# Nanobody variants against an EthD family reductase

Target, an EthD family reductase from Actinomycetes: MTVKLMVLYTQPVDGDAFDEHYLGVHAPLVEAVPGLQRWESARVSGAADGGESTFHRVAELYFTDMESLEAALGSDEGRATGRDYRQIAPPGSRMFIAALDE

Starting nanobody, numbered sequentially along the chain: AVQLQASGGGFVQPGGSLRLSCAASGFSITNYAMGWFRQAPGKEREFVSSISRRGSRTNYADSVKGRFTISRDNSKNTVYLQMNSLRAEDTATYYCAKWVIDPYEGWAFYWGQGTQVTVSS

The two are predicted to dock like this:
Amino acid sequence: MTVKLMVLYTQPVDGDAFDEHYLGVHAPLVEAVPGLQRWESARVSGAADGGESTFHRVAELYFTDMESLEAALGSDEGRATGRDYRQIAPPGSRMFIAALDE
Amino acid sequence: AVQLQASGGGFVQPGGSLRLSCAASGFSITNYAMGWFRQAPGKEREFVSSISRRGSRTNYADSVKGRFTISRDNSKNTVYLQMNSLRAEDTATYYCAKWVIDPYEGWAFYWGQGTQVTVSS
């Protein structure tokens, strides 16, 4: 059963500075994670009503199954990614796991 | 409280074998992926091996593949690392760990106390 790790980043003090680090440092770490099938990240452009969003950036990391995700998190590359997340994630940022419908 | 107690380290000659044990208390390992890591002096802690929560998937660092075997015994709440054909470069402090995804902190690692493995001729 394909699973994804979803990451929601809340608004940082400086969104452009956050994205500079994210794209230049964090994204290469994510790309090195073993077992990652594909991933996407996007800067949130606003809430559906055109107002301010709670979140600044969304990422989705796809794995073949839960066991592949677990192995990825434990790898040296996964550990490096997790350390950088903890460094950059603004307060209130969230992670959760979802299973794709089959 | 979560506790992981690694044991079974020691001094061994090249080509020898050791079996490490990691007894868990304060939680059931049945629900977690578990793993072994090692750290030599002056180096970063590195991945050695992992085993999925059901035991159906195991992973090994290239440097130990074919020589080390991870296993789990959920009834004893214990994870093992069988180390064969040991080499001098395997000398390190070995740690067992569990990891989880925390919705706020990301994935977090619980480390046991390390056990020293020394391979010397």
């Amino acid at each position: 059963m394909t699973v994804k790790l979803m990451v929601l980043y809340t608004q940082p003090v400086d969104g452009d500075a956050f994205d500079e680090h994210y794209l230049g440092v964090h994204a290469p770490l994510v790309e090195a994670v073993p077992g990652l099938q594909r991933w996407e990240s996007a800067r949130v452009s606003g809430a559906a009503d055109g107002g301010e969003s709670t979140f600044h950036r969304v990422a989705e990391l796809y794995f073949t199954d839960m066991e592949s995700l677990e192995a990825a998190l434990g790898s040296d590359e996964g550990r490096a990614t997790g350390r950088d997340y903890r460094q950059i994630a603004p307060p209130g940022s969230r992670m959760f796991i979802a299973a794709l419908d089959e | 409280a979560v506790q992981l107690q690694a044991s079974g380290g020691g001094f061994v000659q090249p080509g020898g074998s050791l079996r490490l044990s990691c007894a868990a208390s304060g939680f059931s390992i049945t629900n977690y992926a578990m793993g072994w890591f090692r750290q030599a002096p002056g180096k970063e802690r590195e991945f050695v091996s992992s085993i999925s929560r059901r035991g159906s998937r195991t992973n090994y660092a290239d440097s130990v593949k074919g020589r080390f075997t991870i296993s789990r015994d959920n009834s004893k709440n214990t994870v093992y690392l069988q180390m064969n054909s040991l080499r001098a470069e395997d000398t390190a402090t070995y740690y067992c760990a569990k990891w989880v995804i925390d919705p706020y902190e990301g994935w977090a690692f619980y480390w046991g106390q390390g056990t020293q493995v020394t391979v010397s001729s």

All structures and binding changes described here were computed by structure prediction, not measured.

## 1. R53->Y

In the starting design, the first parent, binder R53 in CDR2 formed a salt bridge with E70 on a target helix. With tyrosine swapped in, the nanobody ended up a far weaker binder in the prediction.

No reliable binding mode emerged, and the mutation was dropped. A neutral phenol probably could not replace the pairing of guanidinium with carboxylate.

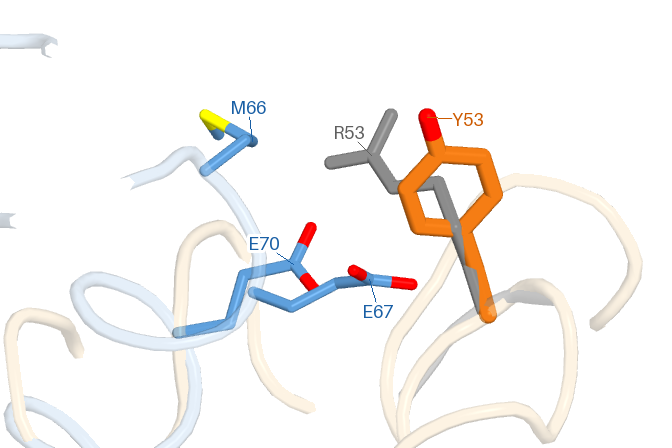
R53->Y laid onto the parent's pose, with the old side chain gray, the new one orange and target M66, E67 and E70 blue. Throughout, dashed lines are the polar contacts of just the one model drawn; a bond that most other predictions lack is treated as absent in the text.

## 2. S52->K

Binder S52, also in CDR2, lay against target E67 and hydrogen-bonded to it. With lysine there, predicted binding fell steeply.

The variant could not be placed with confidence, and serine stayed. Although lysine complements glutamate in charge, its long chain may not have fitted where a short hydroxyl made the bond.

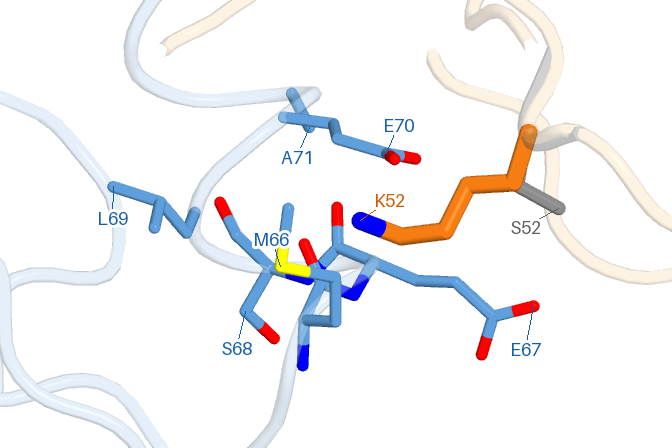
S52->K laid onto the parent's pose, beside target residues M66 through A71.

## 3. S52->D

Aspartate next replaced the same serine, the hydrogen-bond partner of target E67. The prediction marked this variant as a much poorer binder.

Its position on the target was uncertain, and the parent was kept. Aspartate is larger than serine and normally cannot donate a side-chain hydrogen bond, and its charge probably repelled E67.

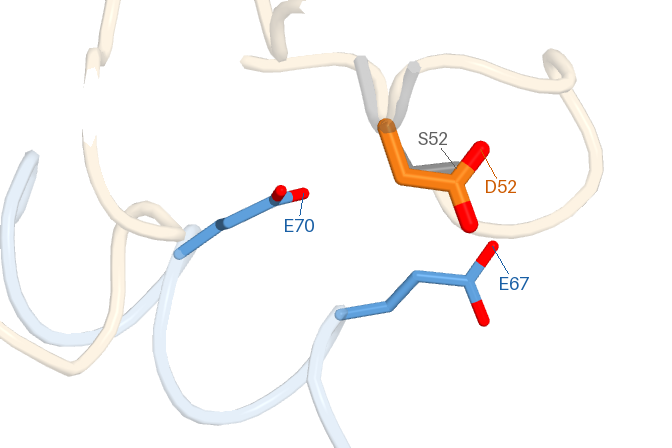
S52->D superimposed on the parent's pose, near target E67 and E70.

## 4. Y104->N

Binder Y104 in CDR3 rested against R94 on a target strand. The computed effect of changing it to asparagine was neutral.

N104 only grazed target S93 and R94, while binder I101 gained contact with target L5. The ring apparently contributed little, or the new contact offset its loss. The parent was unchanged.

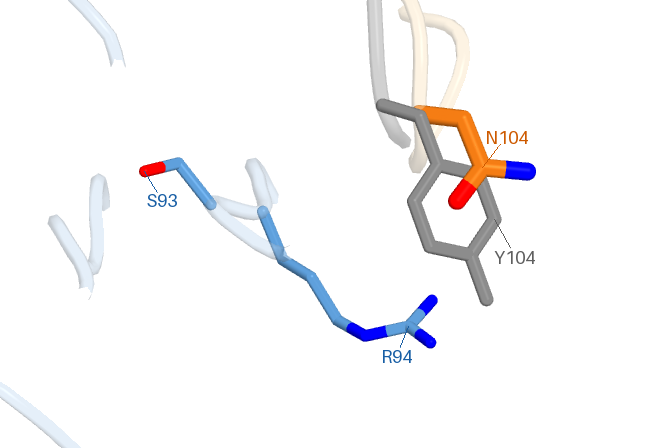
Y104->N beside target S93 and R94.

## 5. R53->V

This step put valine in place of the binder arginine that paired with target E70. The variant was predicted to bind far less strongly.

No dependable complex was obtained, and arginine was retained. A small aliphatic residue had fared like a large aromatic one, suggesting that the cause was the missing guanidinium group.

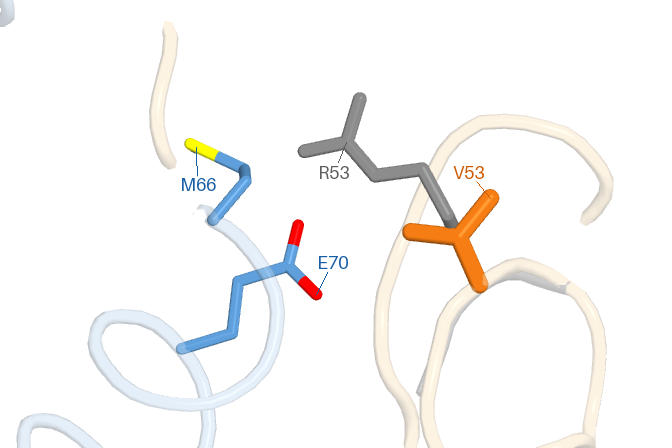
R53->V laid onto the parent's pose, with target M66 and E70.

## 6. I101->M

Binder I101 in CDR3 sat against a hydrophobic patch formed by target L73, M95 and I97. With methionine in its place, the modelled interaction suffered.

The pose was too uncertain to assign new contacts, and isoleucine stayed. Both residues are nonpolar, so the patch may prefer a compact, branched shape to a longer, flexible one.

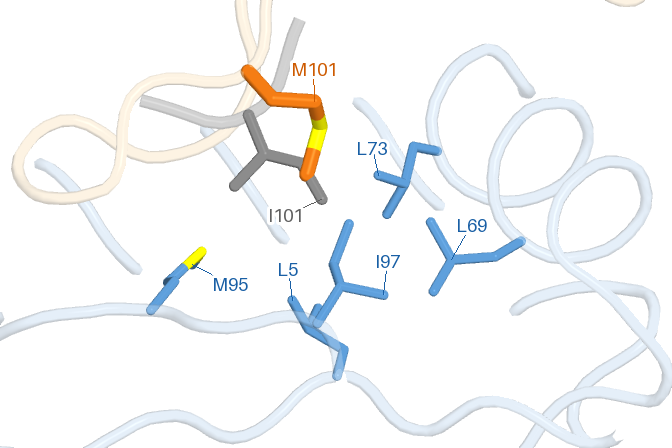
I101->M among target L5, L69, L73, M95 and I97.

## 7. Y104->L

This mutation removed the binder tyrosine that leaned on target R94. With leucine swapped in, the nanobody was expected to bind much like the parent.

L104 merely brushed target S93 and R94. Binder I101 gained contact with target L5, while binder W107 lost its contact with target T81 and its hydrogen bond to the G78 backbone. Position 104 appeared tolerant of polar and nonpolar residues alike, and tyrosine was kept.

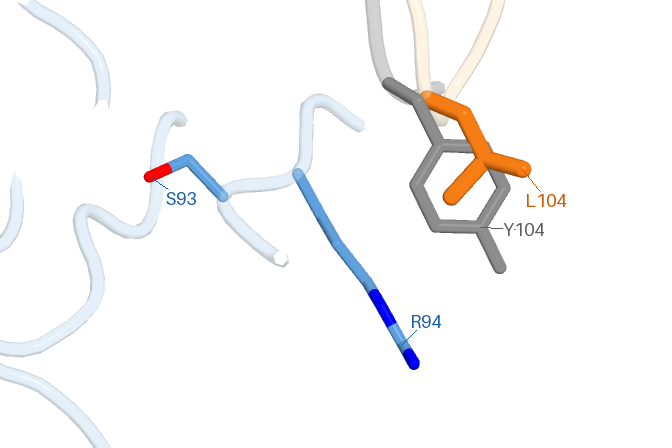
Y104->L next to target S93 and R94.

## 8. P103->H

Binder P103 in CDR3 shared a main-chain hydrogen bond with M95 on a target strand. When it became histidine, predicted binding stayed put.

H103 kept that bond and added contact with target R94, and binder I101 again reached target L5. A bond between backbones can survive a change of side chain, which probably explains the tolerance. Histidine was not carried forward.

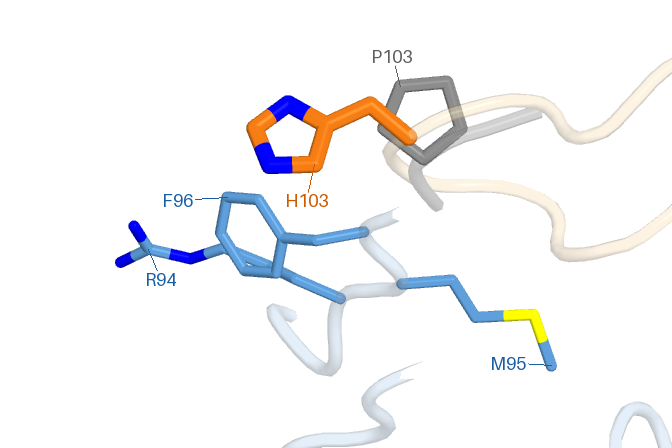
P103->H alongside target R94, M95 and F96.

## 9. E105->D

Binder E105 in CDR3 made only glancing contact with target Y85 and R86. Shortening it to aspartate registered as a neutral change in the prediction.

D105 formed a backbone hydrogen bond to target R86, while binder W111 lost contact with target R79. Conserving the charge at a peripheral position probably disturbed little. The parent stood.

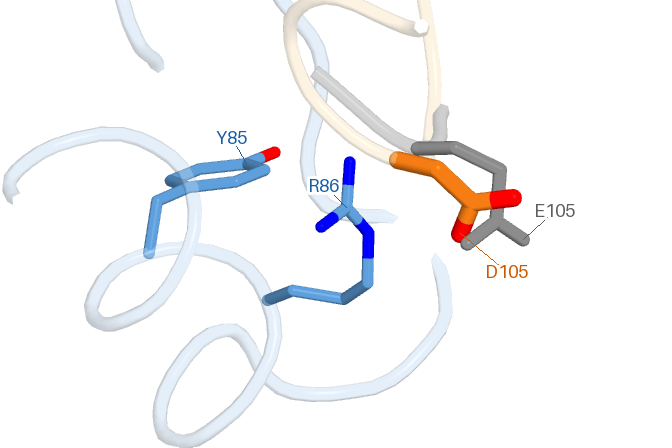
E105->D near target Y85 and R86.

## 10. A108->Y

Binder A108 in CDR3 had no consistent contact with the target. The computed effect of tyrosine there was strongly favorable, and the variant became the parent.

Y108 itself only skimmed target R86. Elsewhere, binder R53 gained contact with target M66 and a backbone hydrogen bond to E67. In the binder framework, F47 replaced F37 against target R79, and the backbone hydrogen bonds from R45 to target R79 and from F47 to target D76 disappeared. The tyrosine's own contacts do not explain so large a gain; its bulk may have reshaped CDR3 or changed how the nanobody sat.

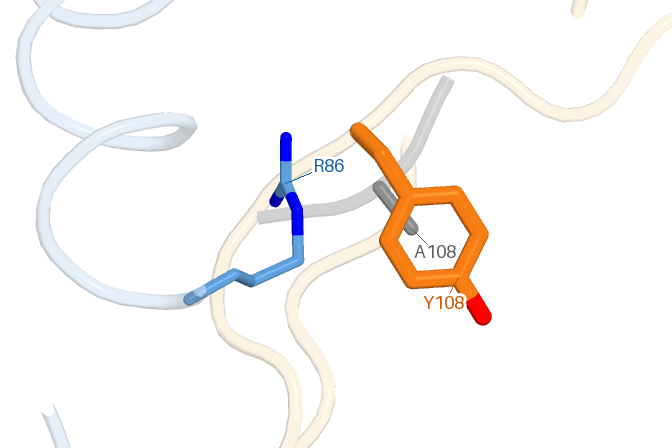
A108->Y with target R86.

## 11. W107->L

Binder W107 in CDR3 touched target L5, L73, T81, G82 and M95 and hydrogen-bonded to the backbones of L73 and G78, while its own backbone bonded to R86. The leucine variant was predicted to bind about as strongly as the parent.

L107 retained only the bond to R86. Binder N59 and W99 gained contact with target G74, but W99 left target L69 and E70, binder Y104 lost a backbone bond to target Y85, and binder D62 approached the like-charged target D76. These contacts do not readily explain the tolerance. Tryptophan was kept.

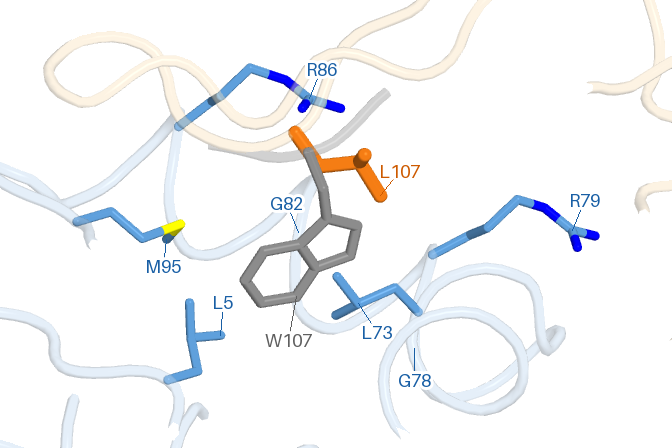
W107->L among target L5, L73, G78, R79, G82, R86 and M95.

## 12. G55->L

Binder G55 in CDR2 scarcely reached target E67. When leucine replaced it, the modelled interaction was essentially unaffected.

L55 lay against E67, but binder S52 lost its hydrogen bond to that residue and binder R53 left target M66. Target R79 exchanged binder F47 for F37 and R45, and binder E46 came near the like-charged target D76. Gains and losses may have cancelled, and glycine stayed.

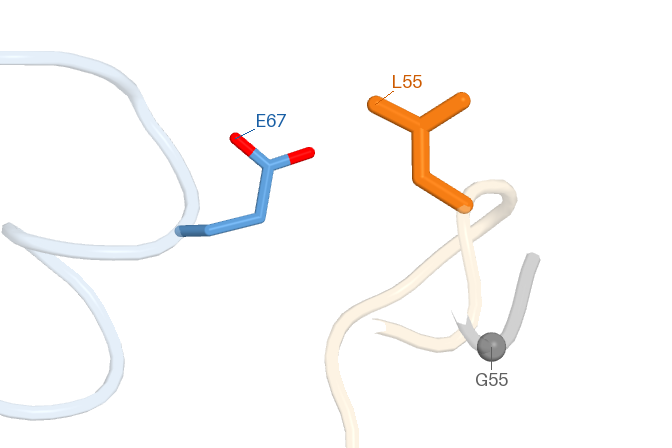
G55->L beside target E67, with the old binder laid onto the new pose.

## 13. R57->Y and P103->E

Binder R57 in CDR2 touched target E67, S68 and A71 and hydrogen-bonded to S68, while binder P103 held its main-chain bond with target M95. With tyrosine and glutamate swapped in, the nanobody ended up a stronger predicted binder and became the parent.

Y57 covered the same residues without the hydrogen bond, and E103 preserved the bond to M95. Binder R53 now lay against target E67, and binder G55 took over its backbone hydrogen bond to that residue. The flat ring may have suited the helix surface, and glutamate may have complemented nearby target R94, although no salt bridge appeared. Neither mutation was tested alone, so the credit cannot be divided.

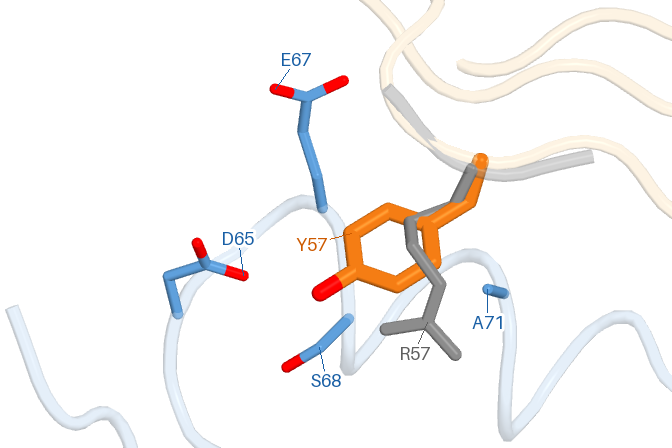
R57->Y with target D65, E67, S68 and A71.

## 14. R53->K

Binder R53 now touched target M66, E67 and E70, holding E70 through both a salt bridge and a backbone hydrogen bond. With lysine there, predicted binding dropped sharply.

K53 made only marginal contact with those residues. Binder A33 also lost target E70, binder G55 its bond to E67, and binder W99 its contact with L69. Positive charge alone seemed insufficient: the site probably needed the reach and planar hydrogen-bonding group of arginine, which was retained.

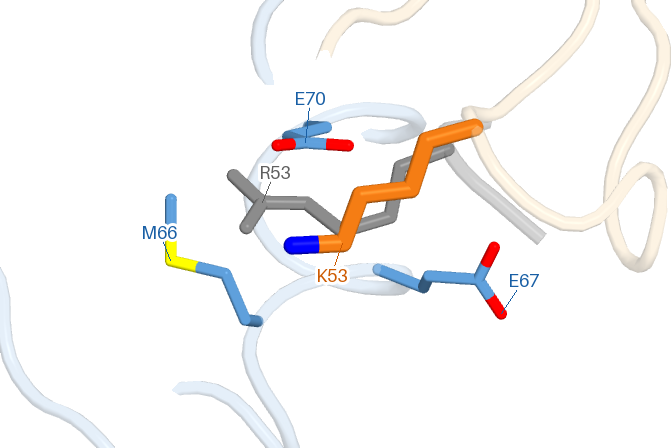
R53->K facing target M66, E67 and E70.

## 15. S52->R

Arginine replaced binder S52, which still touched and hydrogen-bonded to target E67. The prediction classed the result as a far worse binder.

No trustworthy pose was found, and serine remained. Lysine, aspartate and arginine had all fared badly despite their differing charges, which suggested a space suited to a small, neutral residue.

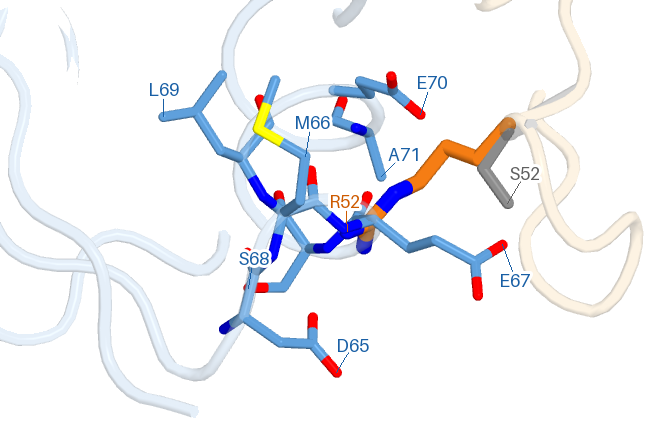
S52->R laid onto the parent's pose, along target residues D65 through A71.

## 16. W99->L

Binder W99 in CDR3 lay against target L69, E70 and L73. The computed effect of leucine was favorable for binding, and the mutation was kept.

L99 touched only E70, but binder I101 gained target L73 and binder F109 gained target G74. Meanwhile I101 lost target M95, and binder Y104 and E105 lost their backbone bonds to target Y85 and R86. The smaller side chain may have let its neighbors settle against the target, though the contacts alone do not establish this.

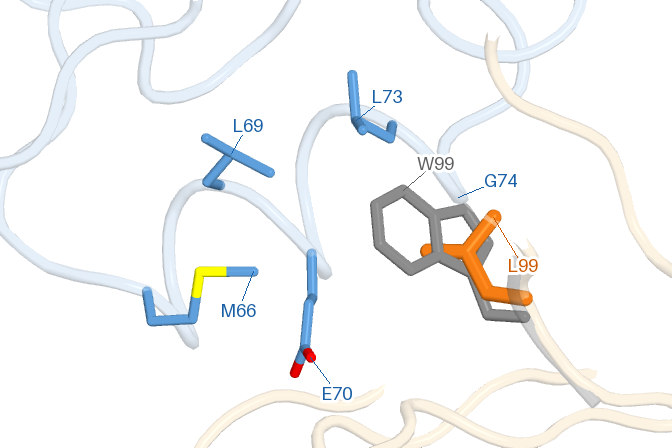
W99->L near target M66, L69, E70, L73 and G74.

## The resulting design and the target's preferences

The best design combined R57->Y, W99->L, P103->E and A108->Y. It was predicted to bind far better than the start, with a confidently modelled interface.

Its sequence: AVQLQASGGGFVQPGGSLRLSCAASGFSITNYAMGWFRQAPGKEREFVSSISRRGSYTNYADSVKGRFTISRDNSKNTVYLQMNSLRAEDTATYYCAKLVIDEYEGWYFYWGQGTQVTVSS

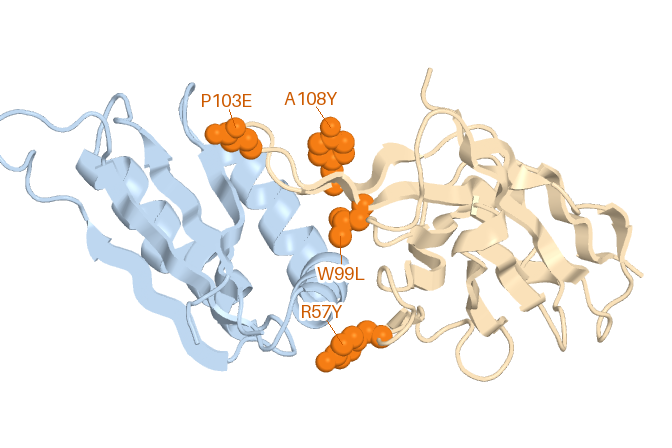
The whole final complex, with the target pale blue, the binder pale orange and the side chains that differ from the start as orange spheres.

The predictions favored, above all, a close match between CDR2 and the acidic target residues E67 and E70. This meant a small hydroxyl at binder position 52 and arginine specifically at 53, supported by backbone hydrogen bonds from positions 54 to 56. Tyrosine at 57 was favored together with glutamate at 103.

In CDR3, they favored branched isoleucine at 101 against target L73 and I97, leucine over tryptophan at 99, and tyrosine over alanine at 108, despite its scant direct contact. Binder position 103 bonded to target M95 through its backbone with every side chain tried, and binder F47 and F109 lay against target R79. Binder W107 covered a broad surface, yet leucine did about as well, and positions 55, 104 and 105 also tolerated the mutations tested.

The changes to avoid, according to the predictions, were larger or charged residues at binder position 52, methionine at 101, and replacement of R53, even by lysine.